# Mutational analysis of a nanobody designed against arsenate reductase

The starting design is a 119-residue nanobody (VHH) modelled against arsenate reductase from a Flavobacteriales bacterium. All structures and effects described here are computed, with no laboratory measurement behind them.

Target sequence: MKIYHNPRCSKSRNTLSALQQKSNNIEVIFYLKTSFKKNEILDILKKLNKNPFELIRKQEKIWKEKYQKRNITDQNEIIRILIKHPILIERPILIGEKFGVIGRDIESIEQFFHQEGI

Starting nanobody: QVQLVESGGGLVQPGGSLRLSCAASGSAVSLYGVGWYRQAPGEQRESVASMLIKGITSYADSVKGRFTISRDNAKNTVALQMNSLKPEDTAVYYCHADGAYDDDDDQYWGQGTQVTVSS

A model of the two together, with the target as the first chain:
Amino acid sequence: MKIYHNPRCSKSRNTLSALQQKSNNIEVIFYLKTSFKKNEILDILKKLNKNPFELIRKQEKIWKEKYQKRNITDQNEIIRILIKHPILIERPILIGEKFGVIGRDIESIEQFFHQEGI
Amino acid sequence: QVQLVESGGGLVQPGGSLRLSCAASGSAVSLYGVGWYRQAPGEQRESVASMLIKGITSYADSVKGRFTISRDNAKNTVALQMNSLKPEDTAVYYCHADGAYDDDDDQYWGQGTQVTVSS
Repeated sequence: MKIYHNPRCSKSRNTLSALQQKSNNIEVIFYLKTSFKKNEILDILKKLNKNPFELIRKQEKIWKEKYQKRNITDQNEIIRILIKHPILIERPILIGEKFGVIGRDIESIEQFFHQEGI
Repeated sequence: QVQLVESGGGLVQPGGSLRLSCAASGSAVSLYGVGWYRQAPGEQRESVASMLIKGITSYADSVKGRFTISRDNAKNTVALQMNSLKPEDTAVYYCHADGAYDDDDDQYWGQGTQVTVSS
């Protein structure tokens, strides 16, 4: 199991703690320090069952200043932007073998535990 | 490297339909995120339809429900079916490919095809 983690985010820290109480087989990915490959983002989106626009943190300064006015509708362009500015990616992301969630609420986290059998 | 050539543009009355085609060569179109952009005179080029490598589509609000993007990997083509055309759809339409498995700055464009919607 993987968690895409931002240690400066309280929801990301709380979700990591909850996951660690259920399993000792967790790969923690500090995605702000590593680069995403396009294939990695595409796999994440498939497991989340989401389009790229649903990953965007629109409150971020870089989004408001550089991208909000452009009214971008090309999914491929959004993926390039998320790779360039990973702070824009909603966090934390929990990834199992066939399923994933954005672990920001208890319902999503519990659904992930159920799907992973933990 | 992929080369893209659009066809199927022309003059059509409001409410009419056109089908644009984009022939890809030099590489398989299945290796790319694909899309259609348009540019009206004095406007910036805008995306109207996009498709991820895995086939998930998205559309601009102004064309949603009227336009359909498709890809035929066997023919190595991308198409845009344009129904219920309006005068504001008048633009040069460009086929676009995005090298989703390549880390270099590799976007590919056709030369464009003119669509004119006028009574």

Numbering is sequential along each chain rather than by an antibody scheme, and mutations always refer to the binder.

The binder's framework residues Tyr37 and Ser47 meet the target loop at Thr73 and Asp74. In CDR2, Ser50, Ile56 and Ser58 gather around target Gln75, while Leu52 also reaches target Leu42 and Pro52. In CDR3, Asp98 forms salt bridges with the target's helical Lys38 and Arg80, and Tyr101 rests against target Asn39. Each variant is built on the current lead, initially this design.

## Ile56Val

Introduced into the starting design, Ile56Val produces a predicted gain in binding. This CDR2 residue loses a methyl group but retains its backbone hydrogen bond to target Gln75, so the contacts do not explain the gain. The variant becomes the current lead.

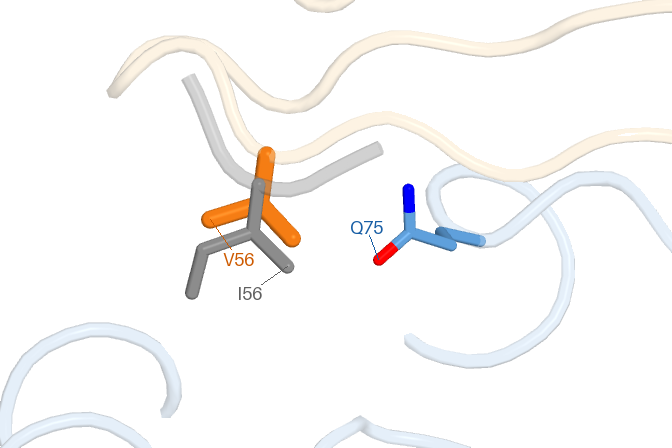
Ile56Val beside target Gln75, with the old side chain gray, the new one orange and target residues blue. Only one of the repeated predictions is pictured each time, with dashes for its possible hydrogen bonds; a bond that most other predictions lack is treated as absent in the text.

## Val56Leu and Ala100Val

Predicted binding by the Val56Leu/Ala100Val variant trails that of the current lead. Leu56 keeps the backbone bond and adds packing on target Asn51 and Gln75. In CDR3, Ala100 only grazes target Lys38, whereas Val100 lies against target Ile79 and Arg80. Despite these and other new contacts, binder Asp98 now approaches target Glu77, a repulsion that may offset them. Neither mutation is kept.

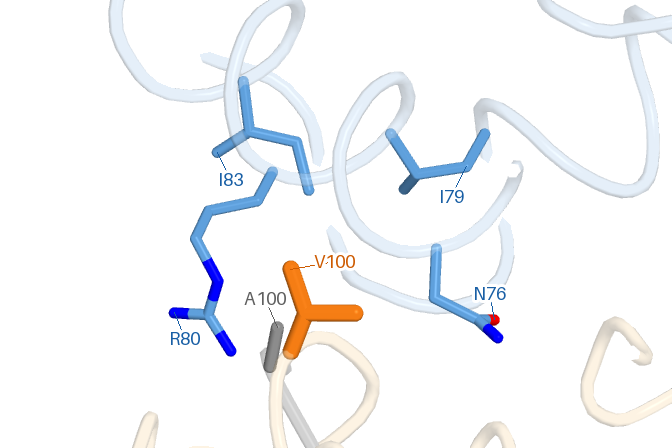
Ala100Val with target Asn76, Ile79, Arg80 and Ile83.

## Tyr59Arg, Gly99Arg and Tyr101His

The binder bearing Tyr59Arg, Gly99Arg and Tyr101His is predicted to bind less well than the current lead. CDR2 position 59 makes no stable contact either way. Arg99 trades glycine's marginal contact with target Arg80 for a backbone bond to target Lys38, and His101 loses tyrosine's packing on target Asn39. Extra positive charge may suit this basic patch poorly, but no mutation is isolated. All are dropped.

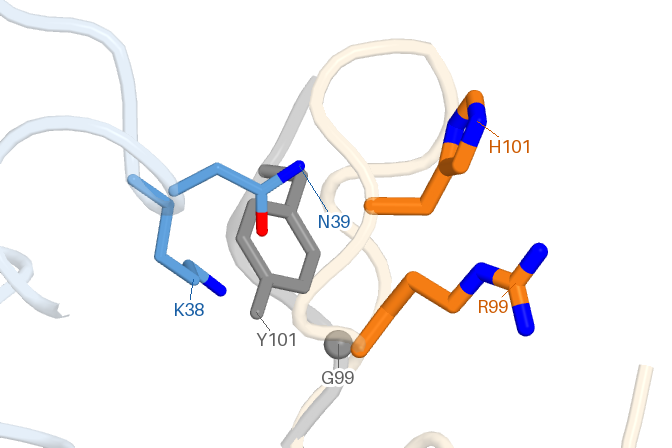
Tyr101His and Gly99Arg near target Lys38 and Asn39, with the old binder laid onto the new pose.

## Val56Ile, Gly99Pro and Tyr101Ser

With Val56Ile, Gly99Pro and Tyr101Ser in place, predicted binding is weaker than for the current lead. Pro99 gains a backbone bond to target Lys38, while Ser101 gives up target Asn39 and merely brushes Lys38. Restoring Ile56 leaves its backbone bond intact but undoes the earlier gain, which could itself account for the loss. The lead is unchanged.

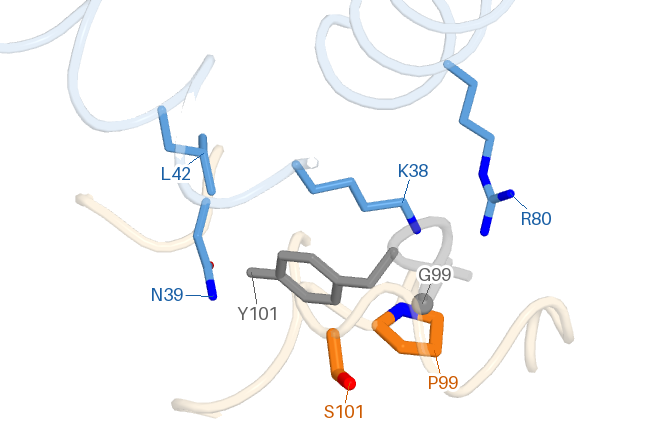
Gly99Pro and Tyr101Ser with target Lys38, Asn39, Leu42 and Arg80.

## Gln107Glu

The computed effect of Gln107Glu is a reduction in affinity. Glutamate might be expected to pair with target Arg80, but, like this CDR3 glutamine in the current lead, it makes only glancing contact. The contacts leave the loss unexplained, and Gln107 stays.

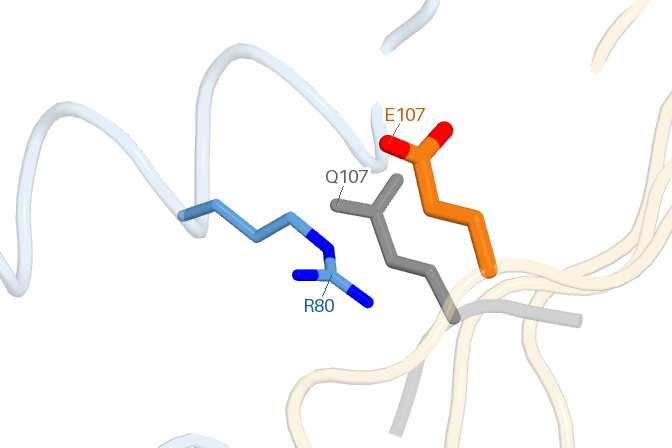
Gln107Glu beside target Arg80.

## Ser50His

Ser50His, when placed in the current lead, shifts predicted binding sharply downward. Ser50 nestles against target Asp74 and hydrogen-bonds to the backbone of target Gln75. The variant cannot be placed reliably, suggesting that an imidazole cannot reproduce the fit of the small hydroxyl. Serine is retained.

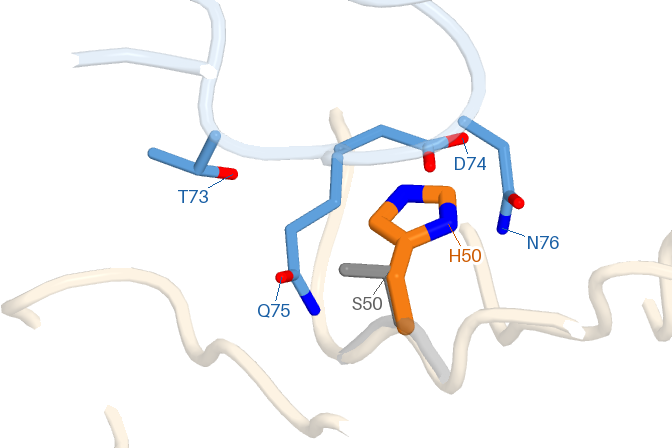
Ser50His with target Thr73 through Asn76, the variant laid onto the earlier pose.

## Ser50Tyr

Introduced into the current lead, Ser50Tyr produces a large predicted loss in binding. Again no dependable pose emerges. Tyrosine has a hydroxyl, but carries it beyond a bulky ring, probably too far out to replace serine's bond to the target Gln75 backbone. The mutation is discarded.

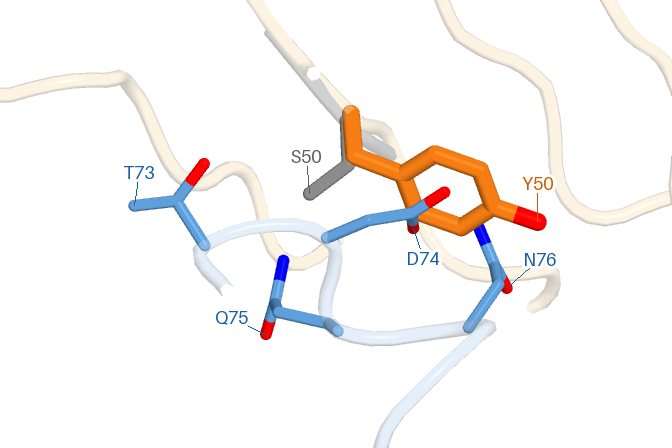
Ser50Tyr with target Thr73 through Asn76, the variant laid onto the earlier pose.

## Ser58Thr, Tyr59Asp and Tyr101Trp

Predicted binding by the Ser58Thr/Tyr59Asp/Tyr101Trp variant falls far behind that of the current lead. The mutations add bulk where Ser58 meets target Gln75 and Tyr101 meets target Asn39, and put a charge at the non-contacting position 59. With the pose uncertain, the loss cannot be assigned to any one of them. None is kept.

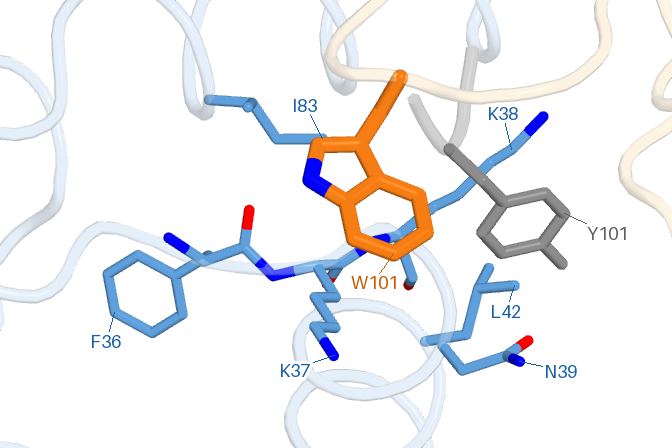
Tyr101Trp near target Lys38, Asn39 and Leu42, the variant laid onto the earlier pose.

## Gly33Ser, Ser50Gly and Ala100Ser

The binder bearing Gly33Ser, Ser50Gly and Ala100Ser is predicted to bind much less well than the current lead. In the lead, Gly33 of CDR1 and Ala100 only skim target Asn76 and Lys38, respectively. The variant has no reliable pose; removal of the Ser50 hydroxyl is a plausible cause, though not an isolated one. The lead stands.

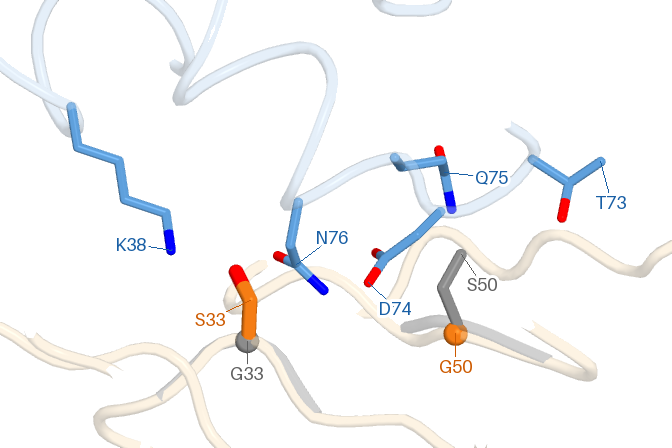
Ser50Gly and Gly33Ser with target Lys38 and Thr73 through Asn76, the variant laid onto the earlier pose.

## Thr57Val

With Thr57Val in place, predicted binding is far weaker than for the current lead, and the pose becomes uncertain. Thr57 hardly reaches target Gln75, so direct contacts offer little explanation. Because valine has nearly the same shape, the threonine hydroxyl may help organize CDR2. Thr57 stays.

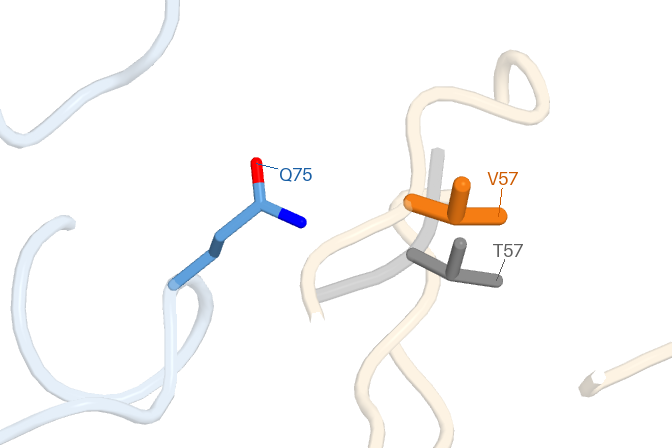
Thr57Val beside target Gln75.

## Lys54Arg and Tyr101Ser

Together, Lys54Arg and Tyr101Ser are computed to enhance affinity. In CDR2, Lys54 sits near the like charge of target Lys46. Arg54, though also positive, packs along target Leu42 and Lys46 and hydrogen-bonds to the Leu42 backbone.

Ser101 exchanges tyrosine's packing on target Asn39 for a backbone bond to target Arg80. Binder Gly99 and Asp102 gain similar bonds, and Asp102 meets target Ile83, suggesting that CDR3 has resettled. Ser101 also appeared in a losing variant, so credit belongs to the pair, which enters the current lead.

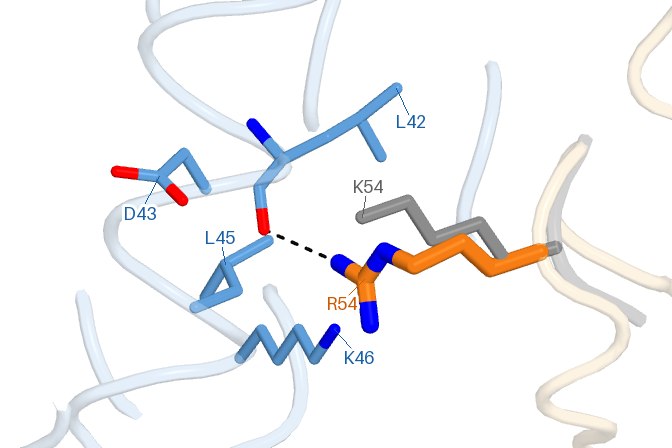
Lys54Arg with target Leu42, Asp43, Leu45 and Lys46.

## Ser50Asp, Arg54Val and Asp104Ser

Ser50Asp, Arg54Val and Asp104Ser, when placed in the current lead, lower predicted binding greatly and leave no trustworthy pose. Asp50 would put a negative charge beside target Asp74, Val54 cannot make arginine's side-chain bond to target Leu42, and Ser104 forfeits a CDR3 salt bridge with target Lys84. Any of these could contribute, and all are rejected.

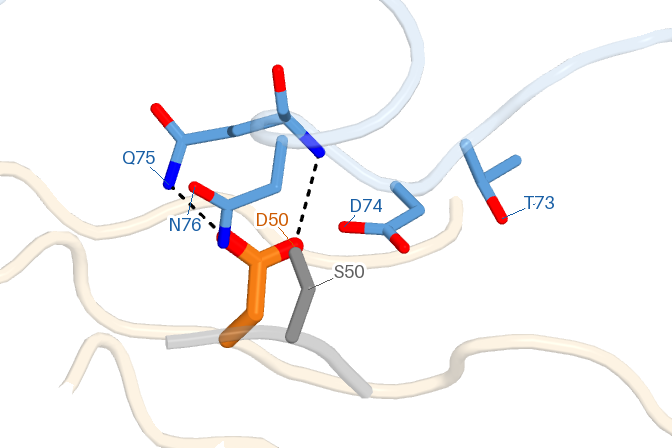
Ser50Asp with target Thr73 through Asn76.

## Ile53Arg, Ser58Asn and Asp102Asn

Introduced into the current lead, Ile53Arg, Ser58Asn and Asp102Asn produce a predicted gain in binding. In CDR2, Ile53 only grazes target Leu42, whereas Arg53 hydrogen-bonds to target Asn39. Asn58 still packs on target Gln75 and adds a bond to the target Thr73 backbone. Asn102 preserves the contacts with target Arg80 and Ile83 and also bonds to the backbone of target Phe36 and Lys38, plausibly because an amide can donate hydrogen bonds where a carboxylate cannot.

These additions appear to outweigh the backbone bonds lost from binder Ser47 to target Thr73 and from binder Gly99 to target Arg80. All three are carried forward, their separate contributions unresolved.

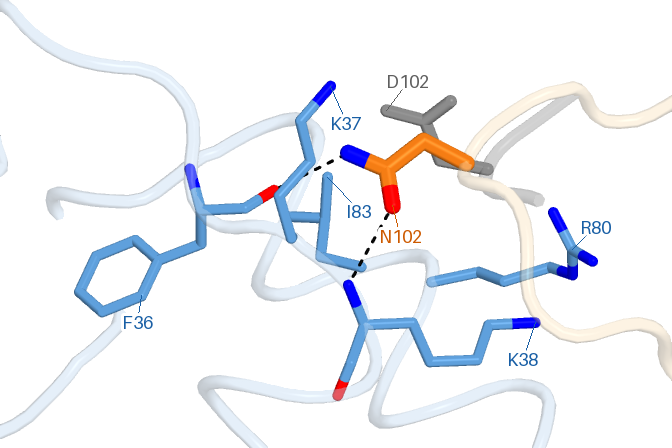
Asp102Asn with target Phe36, Lys37, Lys38, Arg80 and Ile83.

## Tyr59Phe, Asn102Asp and Asp104Asn

Predicted binding by the Tyr59Phe/Asn102Asp/Asp104Asn variant lags far behind that of the current lead. Phe59 loses a faint contact with target Thr73. Asp102 abandons asparagine's hydrogen bonds and lies against target Lys37. Asn104 still contacts target Arg80 and reaches Ile83, but cannot form aspartate's salt bridges with Arg80 and Lys84.

Binder Asp98 also loses its bridge to target Lys38. New contacts from binder Tyr32 to target Lys38 and Asn39 apparently do not compensate for this disrupted CDR3 network, and the mutations are dropped.

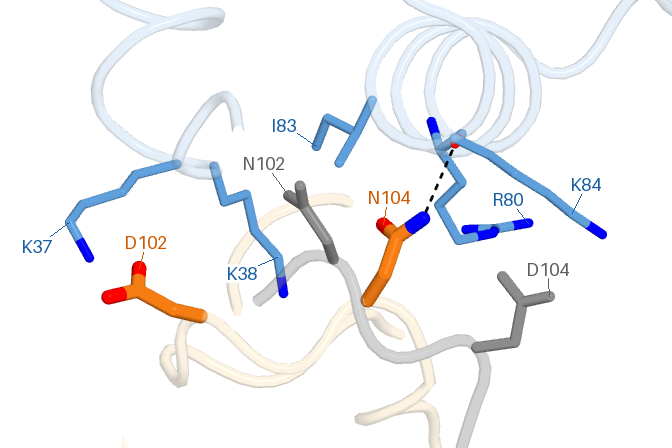
Asn102Asp and Asp104Asn near target Lys37, Lys38, Arg80, Ile83 and Lys84, with the old binder laid onto the new pose.

## Gly99Tyr and Asn102Ser

The binder bearing Gly99Tyr and Asn102Ser is predicted to bind far more weakly than the current lead, and its placement is unreliable. Tyrosine may constrain the loop where Gly99 makes a backbone bond to target Lys38, and serine may be too short for asparagine's bonds to the target Phe36 and Lys38 backbone. Neither is tested alone or kept.

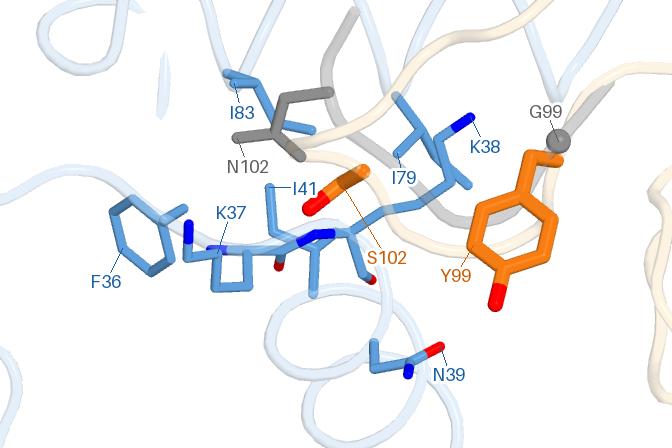
Asn102Ser and Gly99Tyr near target Phe36 through Asn39, Ile79 and Ile83, the variant laid onto the earlier pose.

## Met51Lys

With Met51Lys in place, predicted binding is much weaker than for the current lead. Met51 makes a backbone bond to target Asn76, whereas Lys51 only brushes target Gln75 and Asn76. Binder Arg53 loses its bond to target Asn39, and binder Ser101 and Asn102 lose theirs to target Arg80, although binder Tyr32 and Ser50 gain contacts. The hydrophobic methionine may support a CDR2 shape that a charged side chain disturbs. Met51 stays.

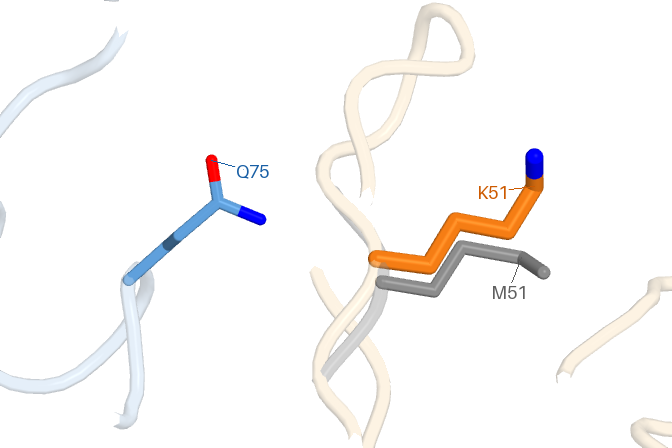
Met51Lys beside target Gln75.

## The final design

The best design overall carries Ile53Arg, Lys54Arg, Ile56Val, Ser58Asn, Tyr101Ser and Asp102Asn. Its interface is modelled with confidence, and its predicted binding far exceeds that of the starting design.

Final nanobody: QVQLVESGGGLVQPGGSLRLSCAASGSAVSLYGVGWYRQAPGEQRESVASMLRRGVTNYADSVKGRFTISRDNAKNTVALQMNSLKPEDTAVYYCHADGASNDDDDQYWGQGTQVTVSS

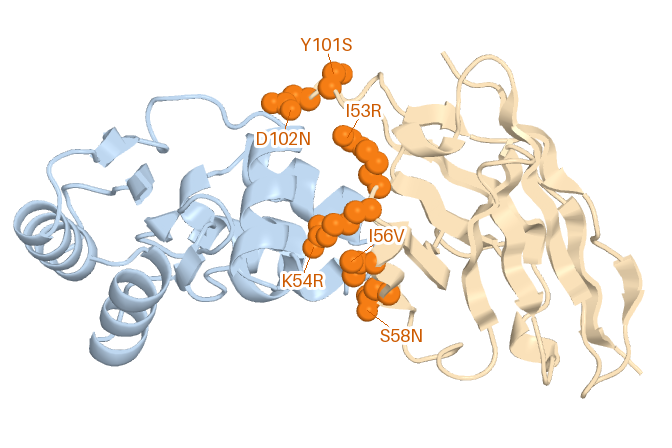
The final complex, with the target pale blue, the binder pale orange and side chains that differ from the start as orange spheres.

## What the target wants from a binder

Around target Thr73 through Asn76, the predictions favor a close polar fit: binder Tyr37 bonding to Asp74, a small hydroxyl at position 50, and backbone bonds from Met51 and Val56. Along the target helix bearing Asn39 and Lys46, they favor arginines at binder positions 53 and 54. These, like the amide at 58, are supported only in combination with other mutations.

Facing target Lys38, Arg80 and Lys84, the favored CDR3 offers aspartates at 98 and 104, small residues at 99 through 101, and an amide at 102 that reaches the target backbone. Much of its contact with Arg80 runs through the binder's main chain.

The predictions argue against replacing Ser50, charging position 51 or removing the Thr57 hydroxyl, and every variant that alters Gly99 or neutralizes Asp104 also fares worse. Neither extra packing nor an extra acid near a target arginine guarantees a predicted gain.